Scientist: The surface this binder covers combines helices and loops, with hydrophobic side chains lying among charged ones. It belongs to a nuclear transport factor 2 family protein from Alphaproteobacteria.

The target sequence is: MTAKTPAGRLVTAFGDVAAMSALYAPDIEWSLPASLPFPRPMKGYDAVVAFNVAVWTENYYPDCSVTILDELGDEVASAVRFIYRARFKATGALYENEYTLFARGSAAGIAQVFEAMDSVAIIDQMGGGKVGDTFQKFLAAARPS

The starting minibinder, 63 residues long, is: PNLKKLKELFAEFSRDVREAKSLSDEQKKAILRMAITMAQFVFGDEGYDPDEIKRIFEEAMRR

Folding the sequences together gives this model.
């Protein structure tokens, strides 16, 4: 599928932080699922870009791909369902997961992003076992309540 | 989140990572860096210096 919306253009740019950040409004906010211990939202261009850099220099090798399964909406409000594939640095193995991403556009660029994925699949693909167990305890303690 | 409690849980996690026979040294570093990155964002929202959080958690993983 060819990207037709801000959400589609954003996920197609994944791995290329310069291309991604060119799409952002200065007041962009980015939220991840509540099960992950990030602020909801991460606020502002600098914080969001720092997050993107951490993801693609520390979490995944930067050679990744996105397959869009569904794309809905327009320049103001859009959503994509997609498969993200990358090599997960934690395991060296191919990581694959299904994601959904919503984007709200503005005259200055993308102003809000809501990203969701299967968090259990992340744990399983890290190798599970003792590492998975103690990571889940760490995540639970890190979450805002 | 409680900084002292999260440090203790991170120390436990990091010991399990270090002892995992199925992980290479590069993989172990990446896993621990990912968890430190999460802590930096969590406590950055509460006003902590990210470099201080990094130092605190790097020290904790040696326990």
């Amino acid at each position: 599928m060819t990207a037709k919306t801000p959400a589609g253009r954003l996920v197609t740019a994944f791995g290329d932080v310069a291309a991604m950040s060119a799409l952002y409004a200065p007041d962009i906010e980015w939220s991840l699922p509540a099960s992950l211990p990030f602020p909801r939202p991460m606020k502002g261009y600098d914080a969001v870009v720092a997050f993107n850099v951490a993801v693609w220099t520390e979490n995944y090798y930067p050679d990744c791909s996105v397959t869009i399964l569904d794309e809905l909406g327009d320049e103001v409000a859009s959503a994509v369902r997609f498969i993200y594939r990358a090599r997960f640095k934690a395991t060296g193995a191919l990581y694959e997961n299904e994601y959904t991403l919503f984007a709200r556009g503005s005259a200055a660029g993308i102003a809000q992003v809501f990203e969701a994925m299967d968090s259990v699949a992340i744990i399983d693909q890290m190798g599970g076992g003792k590492v998975g167990d103690t990571f889940q305890k760490f995540l639970a303690a890190a979450r805002p309540s | 989140p409680n900084l002292k409690k999260l440090k203790e849980l991170f120390a436990e996690f990091s010991r399990d990572v270090r002892e995992a026979k199925s992980l290479s040294d590069e993989q172990k570093k990446a896993i621990l860096r990912m968890a430190i990155t999460m802590a930096q964002f969590v406590f950055g929202d509460e006003g902590y210096d990210p470099d201080e959080i990094k130092r605190i958690f790097e020290e904790a993983m040696r326990r």

How do they meet?

Colleague: Binder helix 1 follows the target helix from K130 to A142, while helix 2 reaches target residues around P37, E58 and A90. All structures and outcomes here are computed, with no binder made or tested.

Scientist: Does the binder gain or lose affinity with V42->Y, in helix 2?

Colleague: It is predicted to lose affinity. V42 rests against target P37, and with tyrosine the binder has no reliable placement. The ring may be too bulky there.

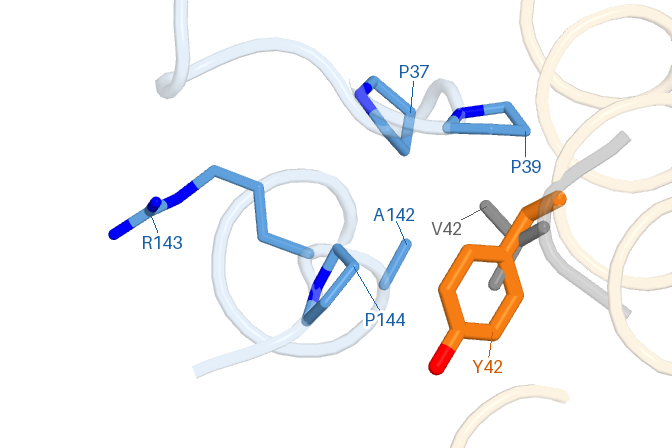
V42->Y near target P37 and P39, with the old side chain gray, the new one orange and target residues blue. Here and below, any dashes link polar atoms that lie close in one sampled model; the text counts only contacts that most of the models share.

Scientist: Is Q27->M, in helix 2, likely to make the binder stickier?

Colleague: No, it is predicted to be less sticky. Q27 hydrogen-bonds to the backbone of target T91. Methionine's side chain cannot replace that bond, which may be why the pose becomes uncertain.

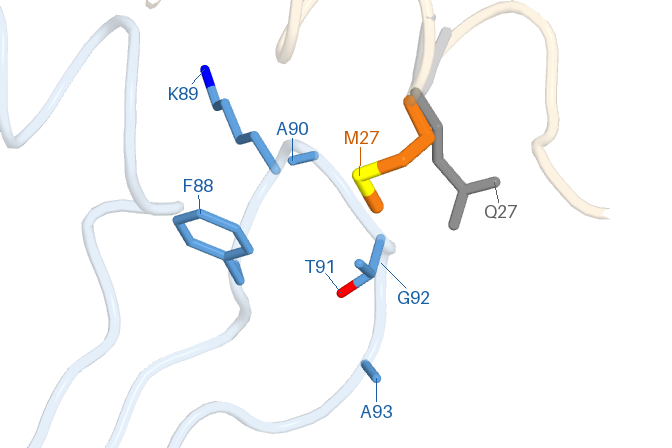
Q27->M, overlaid on the earlier pose, near target A90 and T91.

Scientist: How does D16->L/L23->F bind compared with the current lead, still the starting design?

Colleague: More weakly, by prediction, and without a dependable pose. In helix 1, D16 meets target K130 and hydrogen-bonds to T134, while the binder's loop residue L23 grazes target A90. Either replacement could be responsible.

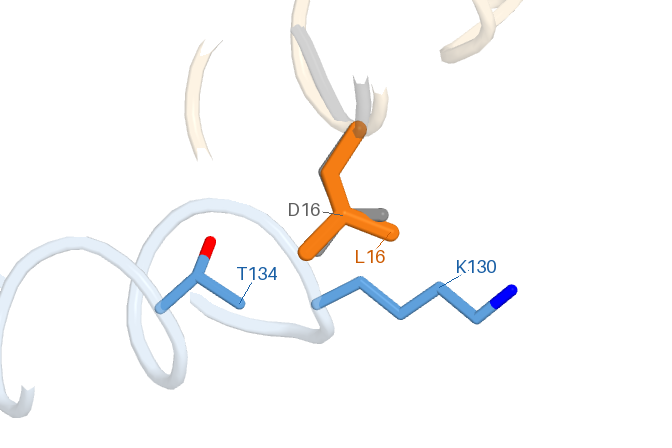
D16->L, overlaid on the earlier pose, near target K130 and T134.

Scientist: Does R33->G/F41->M, both in helix 2, gain or lose affinity?

Colleague: Computed affinity falls, and the placement is unclear. This step removes R33's salt bridge to target E58 and the ring that sits against target F38, M42, A50 and F51. Both losses plausibly matter.

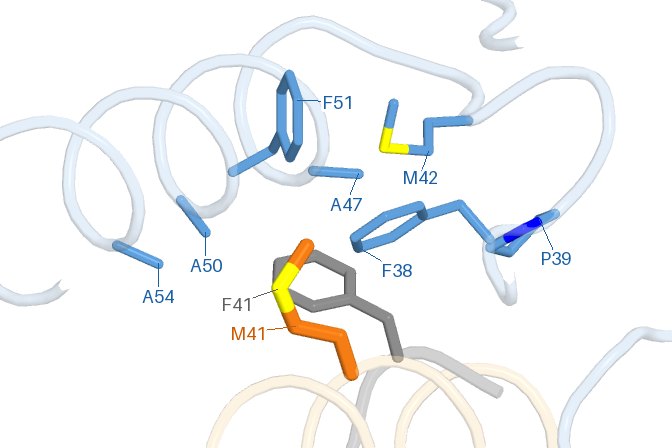
F41->M among target F38, M42, A50 and F51.

Scientist: Is P1->Y/L9->E likely to be stickier?

Colleague: No, less sticky is the prediction. The binder's terminal P1 touches target A142, and L9 in helix 1 lies against target K137. Glutamate could in principle pair with that lysine, but no trustworthy pose emerges to show it.

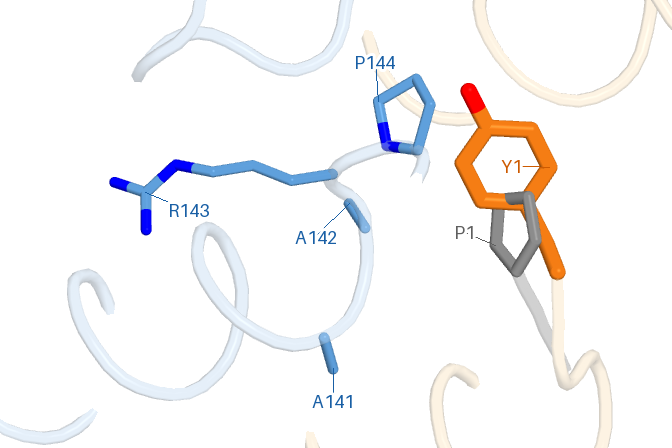
P1->Y, overlaid on the earlier pose, near target A141 and A142.

Scientist: How does A30->N, in helix 2, compare with the current lead?

Colleague: It is modelled to bind about equally and is not kept. Both side chains touch target K89, though binder T37 loses its hydrogen bond to target E58.

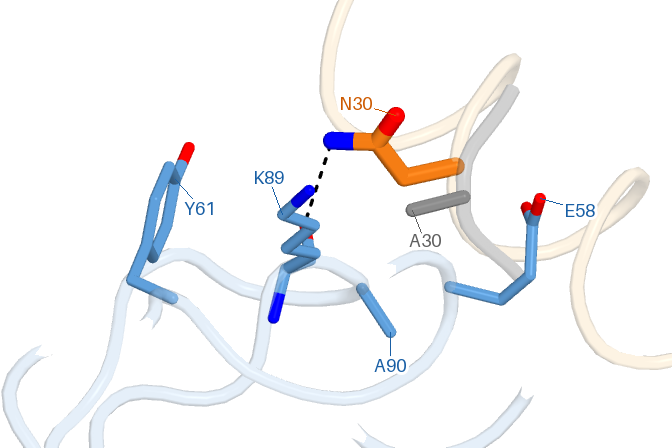
A30->N near target E58 and K89.

Scientist: Does affinity rise or fall with L6->N, in helix 1?

Colleague: It is expected to fall. L6 covers target F138, A141 and A142, a nonpolar patch that probably suits an amide poorly. The variant cannot be placed with confidence.

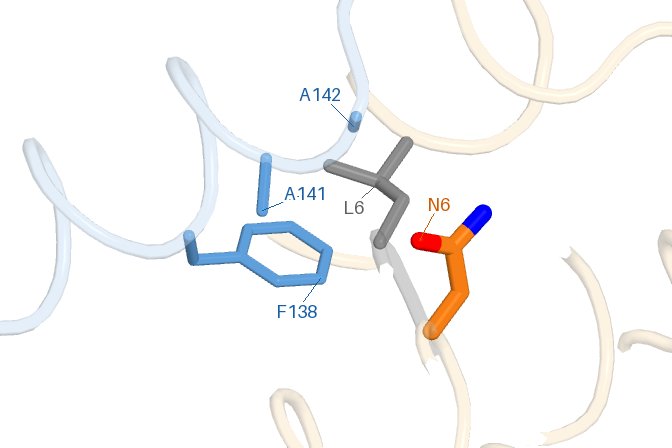
L6->N beside target F138, A141 and A142.

Scientist: Would F13->L/D45->P make the binder stickier?

Colleague: Yes, it is predicted to, and it becomes the current lead. In helix 1, L13 keeps phenylalanine's contacts with target T134 and F135. In helix 2, D45 touches target P39, whereas P45 has no steady partner here. The contacts don't explain the gain or single out either replacement.

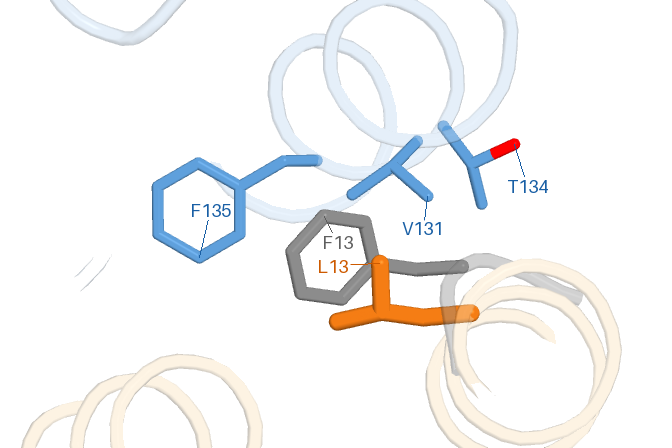
F13->L near target V131, T134 and F135.

Scientist: Describe how I31->F/R33->K, in helix 2, binds relative to that lead.

Colleague: It is modelled to bind more tightly, so both are carried forward. In that lead, I31 touches target V131; F31 also reaches A90 and F135. K33 forms a salt bridge with target E58, which R33 by now only brushes. Either fuller packing or charge pairing could help.

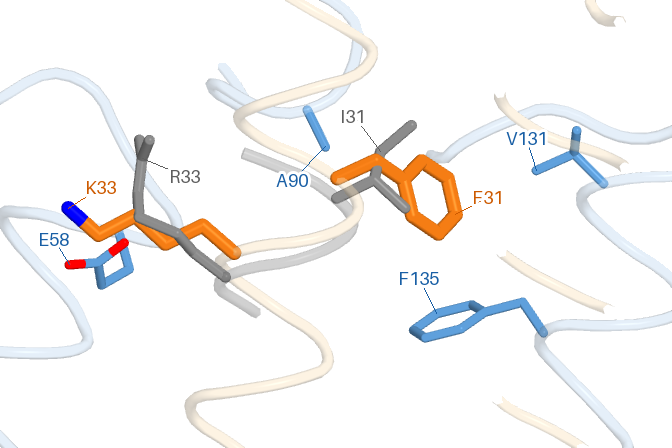
I31->F/R33->K with target E58, A90, V131 and F135.

Scientist: Does D16->E/F57->W gain or lose affinity?

Colleague: It loses a great deal of predicted affinity, and no reliable pose remains. D16 has a salt bridge to target K130 and a hydrogen bond to T134, while F57 in helix 3 skims target F138. Either larger side chain might disturb the fit.

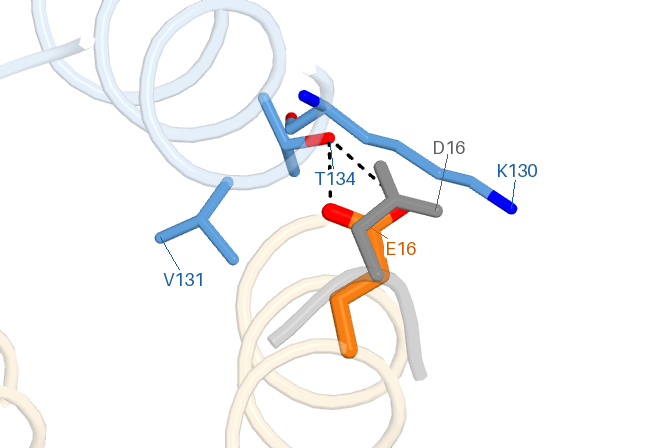
D16->E near target K130, V131 and T134.

Scientist: Is L6->S likely to be stickier?

Colleague: No, it is computed to be less sticky. Serine hardly reaches target F138, A141 and A142, which leucine covers. As with asparagine, a polar side chain seems ill suited to this patch.

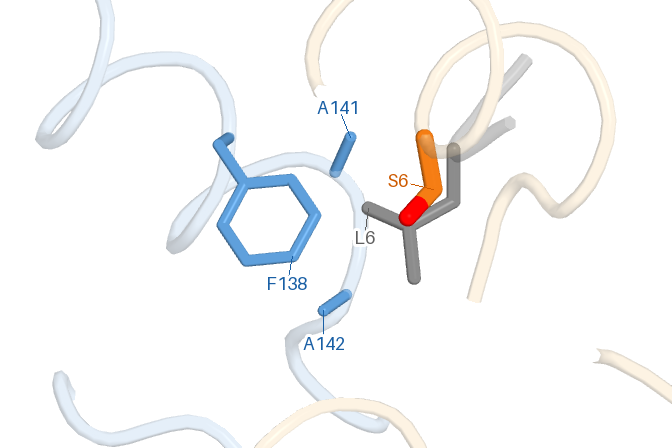
L6->S beside target F138, A141 and A142.

Scientist: How does L9->A compare with the current lead?

Colleague: It is predicted to bind far more tightly and takes over as lead. A9 keeps contact with target F138 but leaves K137, which now forms a salt bridge with binder E12. Binder L13 also reaches target F138. A small side chain may let its neighbours settle closer, although D16 loses its salt bridge to target K130.

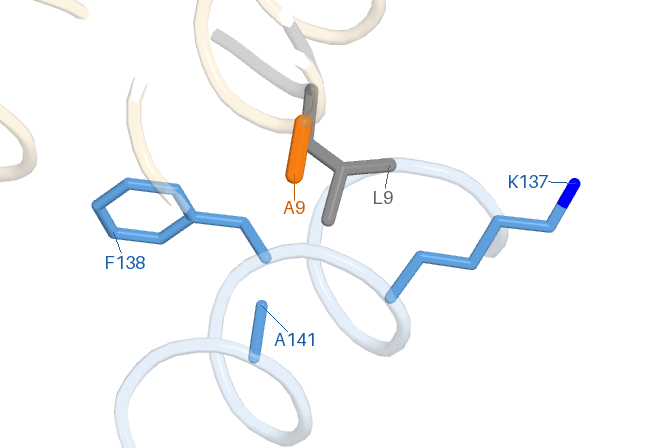
L9->A near target K137, F138 and A141.

Scientist: Does A35->G/V42->W, in helix 2, gain or lose affinity?

Colleague: Predicted affinity drops sharply. W42 keeps target P37 and adds F38 and A142, but G35 gives up most of alanine's contact with target F138. Glycine may loosen the helix, or the large ring may fit badly, as suspected for tyrosine.

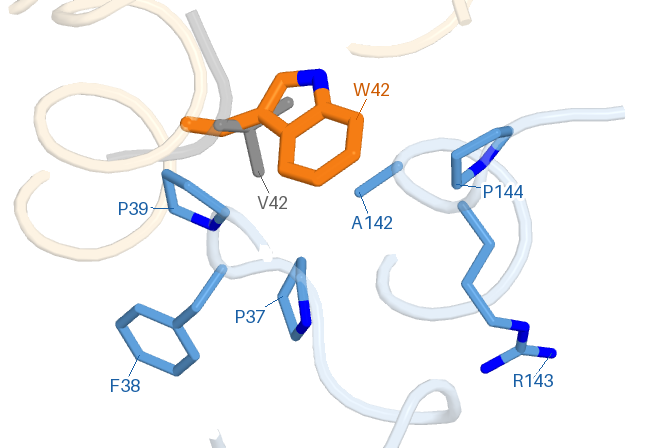
V42->W near target P37, F38 and A142.

Scientist: Is L6->V likely to make the binder stickier?

Colleague: Yes, it is expected to, and it is kept. Valine meets target F138, A141 and A142 just as leucine does, so the contacts leave the gain unexplained. Unlike asparagine and serine, it keeps the position hydrophobic.

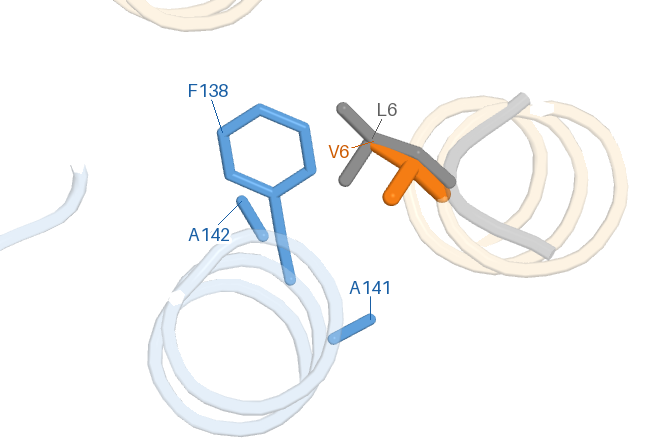
L6->V beside target F138, A141 and A142.

Scientist: How does L23->R, in the loop, bind by comparison?

Colleague: More tightly, by prediction, making it the current lead. Leucine leans on target T91, whereas arginine hydrogen-bonds to the backbone of target A90 and M126. Its long side chain probably anchors the loop by donating to their carbonyls.

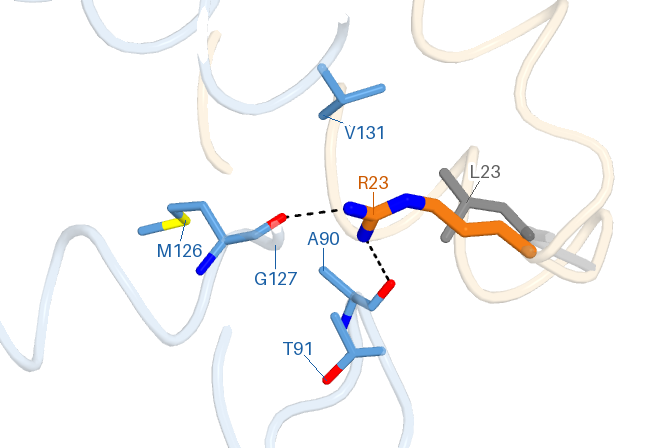
L23->R near target A90, T91 and M126.

Scientist: Does E12->M, in helix 1, gain or lose affinity?

Colleague: Neither; computed affinity is about unchanged, so E12 stays. Methionine gives up the salt bridge to target K137 and only grazes T134. New contacts from binder M34 and M38 to target F135 and L139 may compensate.

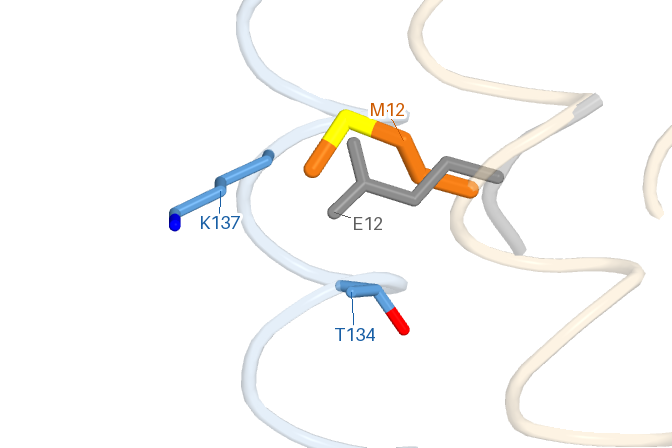
E12->M near target T134 and K137.

Scientist: Would R23->E be stickier?

Colleague: No, it is predicted to be far less sticky. The hydrogen bonds to target A90 and M126 disappear, leaving a faint touch on A90. A carboxylate cannot donate to backbone carbonyls, which likely explains the drop.

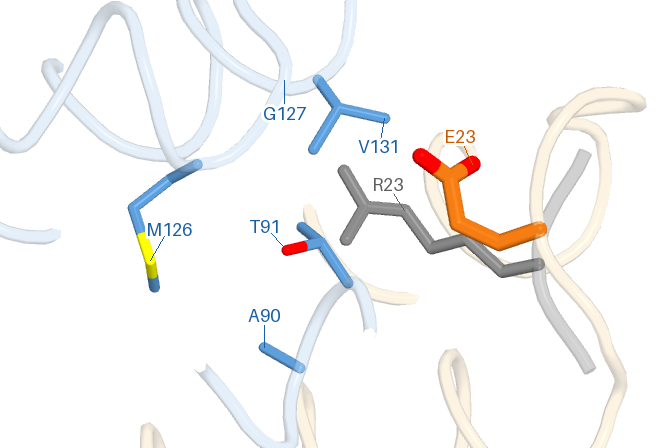
R23->E near target A90 and M126.

Scientist: Describe how D16->Y binds compared with the current lead.

Colleague: About equally in the prediction, so D16 stays. Tyrosine lies against target K130 and T134 without aspartate's hydrogen bond, suggesting that the bond is dispensable when packing remains.

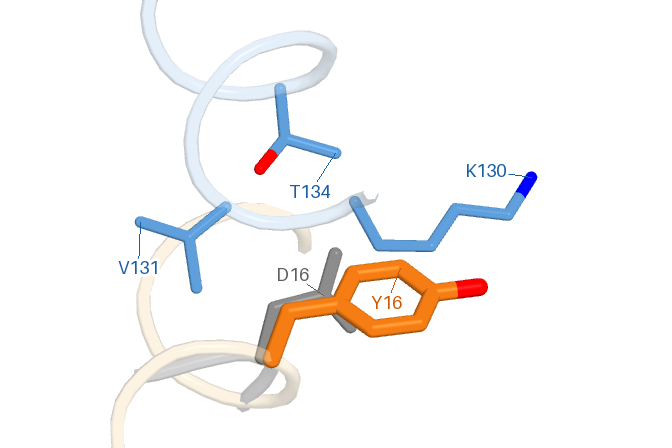
D16->Y near target K130, V131 and T134.

Scientist: Which design is best overall?

Colleague: The one carrying L6->V/L9->A/F13->L/L23->R/I31->F/R33->K/D45->P. It is predicted to bind far better than the start, with a confidently modelled interface.

Its sequence is: PNLKKVKEAFAELSRDVREAKSRSDEQKKAFLKMAITMAQFVFGPEGYDPDEIKRIFEEAMRR

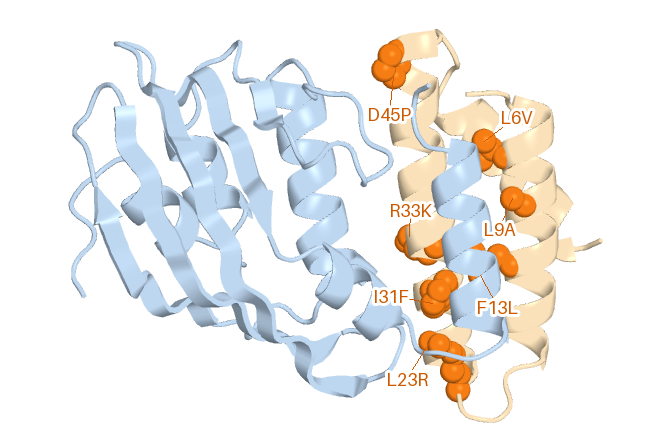
The final complex, with the target pale blue, the binder pale orange and side chains that differ from the start as orange spheres.

Scientist: What does this target want from a binder?

Colleague: The predictions favor a hydrophobic face around target F138, supplied by binder V6, A9, F10, L13, A35 and M38. The clearest preferences there are a compact nonpolar residue at 6 and a small one at 9. In the best design, aromatic F31 and F41 cover the target patches around V131 and F51, and M34 meets target F88 and M126, though no step isolates their contributions.

Among polar contacts, the predictions favor hydrogen-bond donors that reach the target's backbone: arginine at binder position 23 and glutamine at 27. Binder K33 and T37 face target E58, while positions 12, 16 and 30 tolerate some change. They argue against polar residues at 6, an acid at 23, methionine at 27 and large rings at 42. Glycine in helix 2 also looks worth avoiding, although that evidence comes only from paired replacements.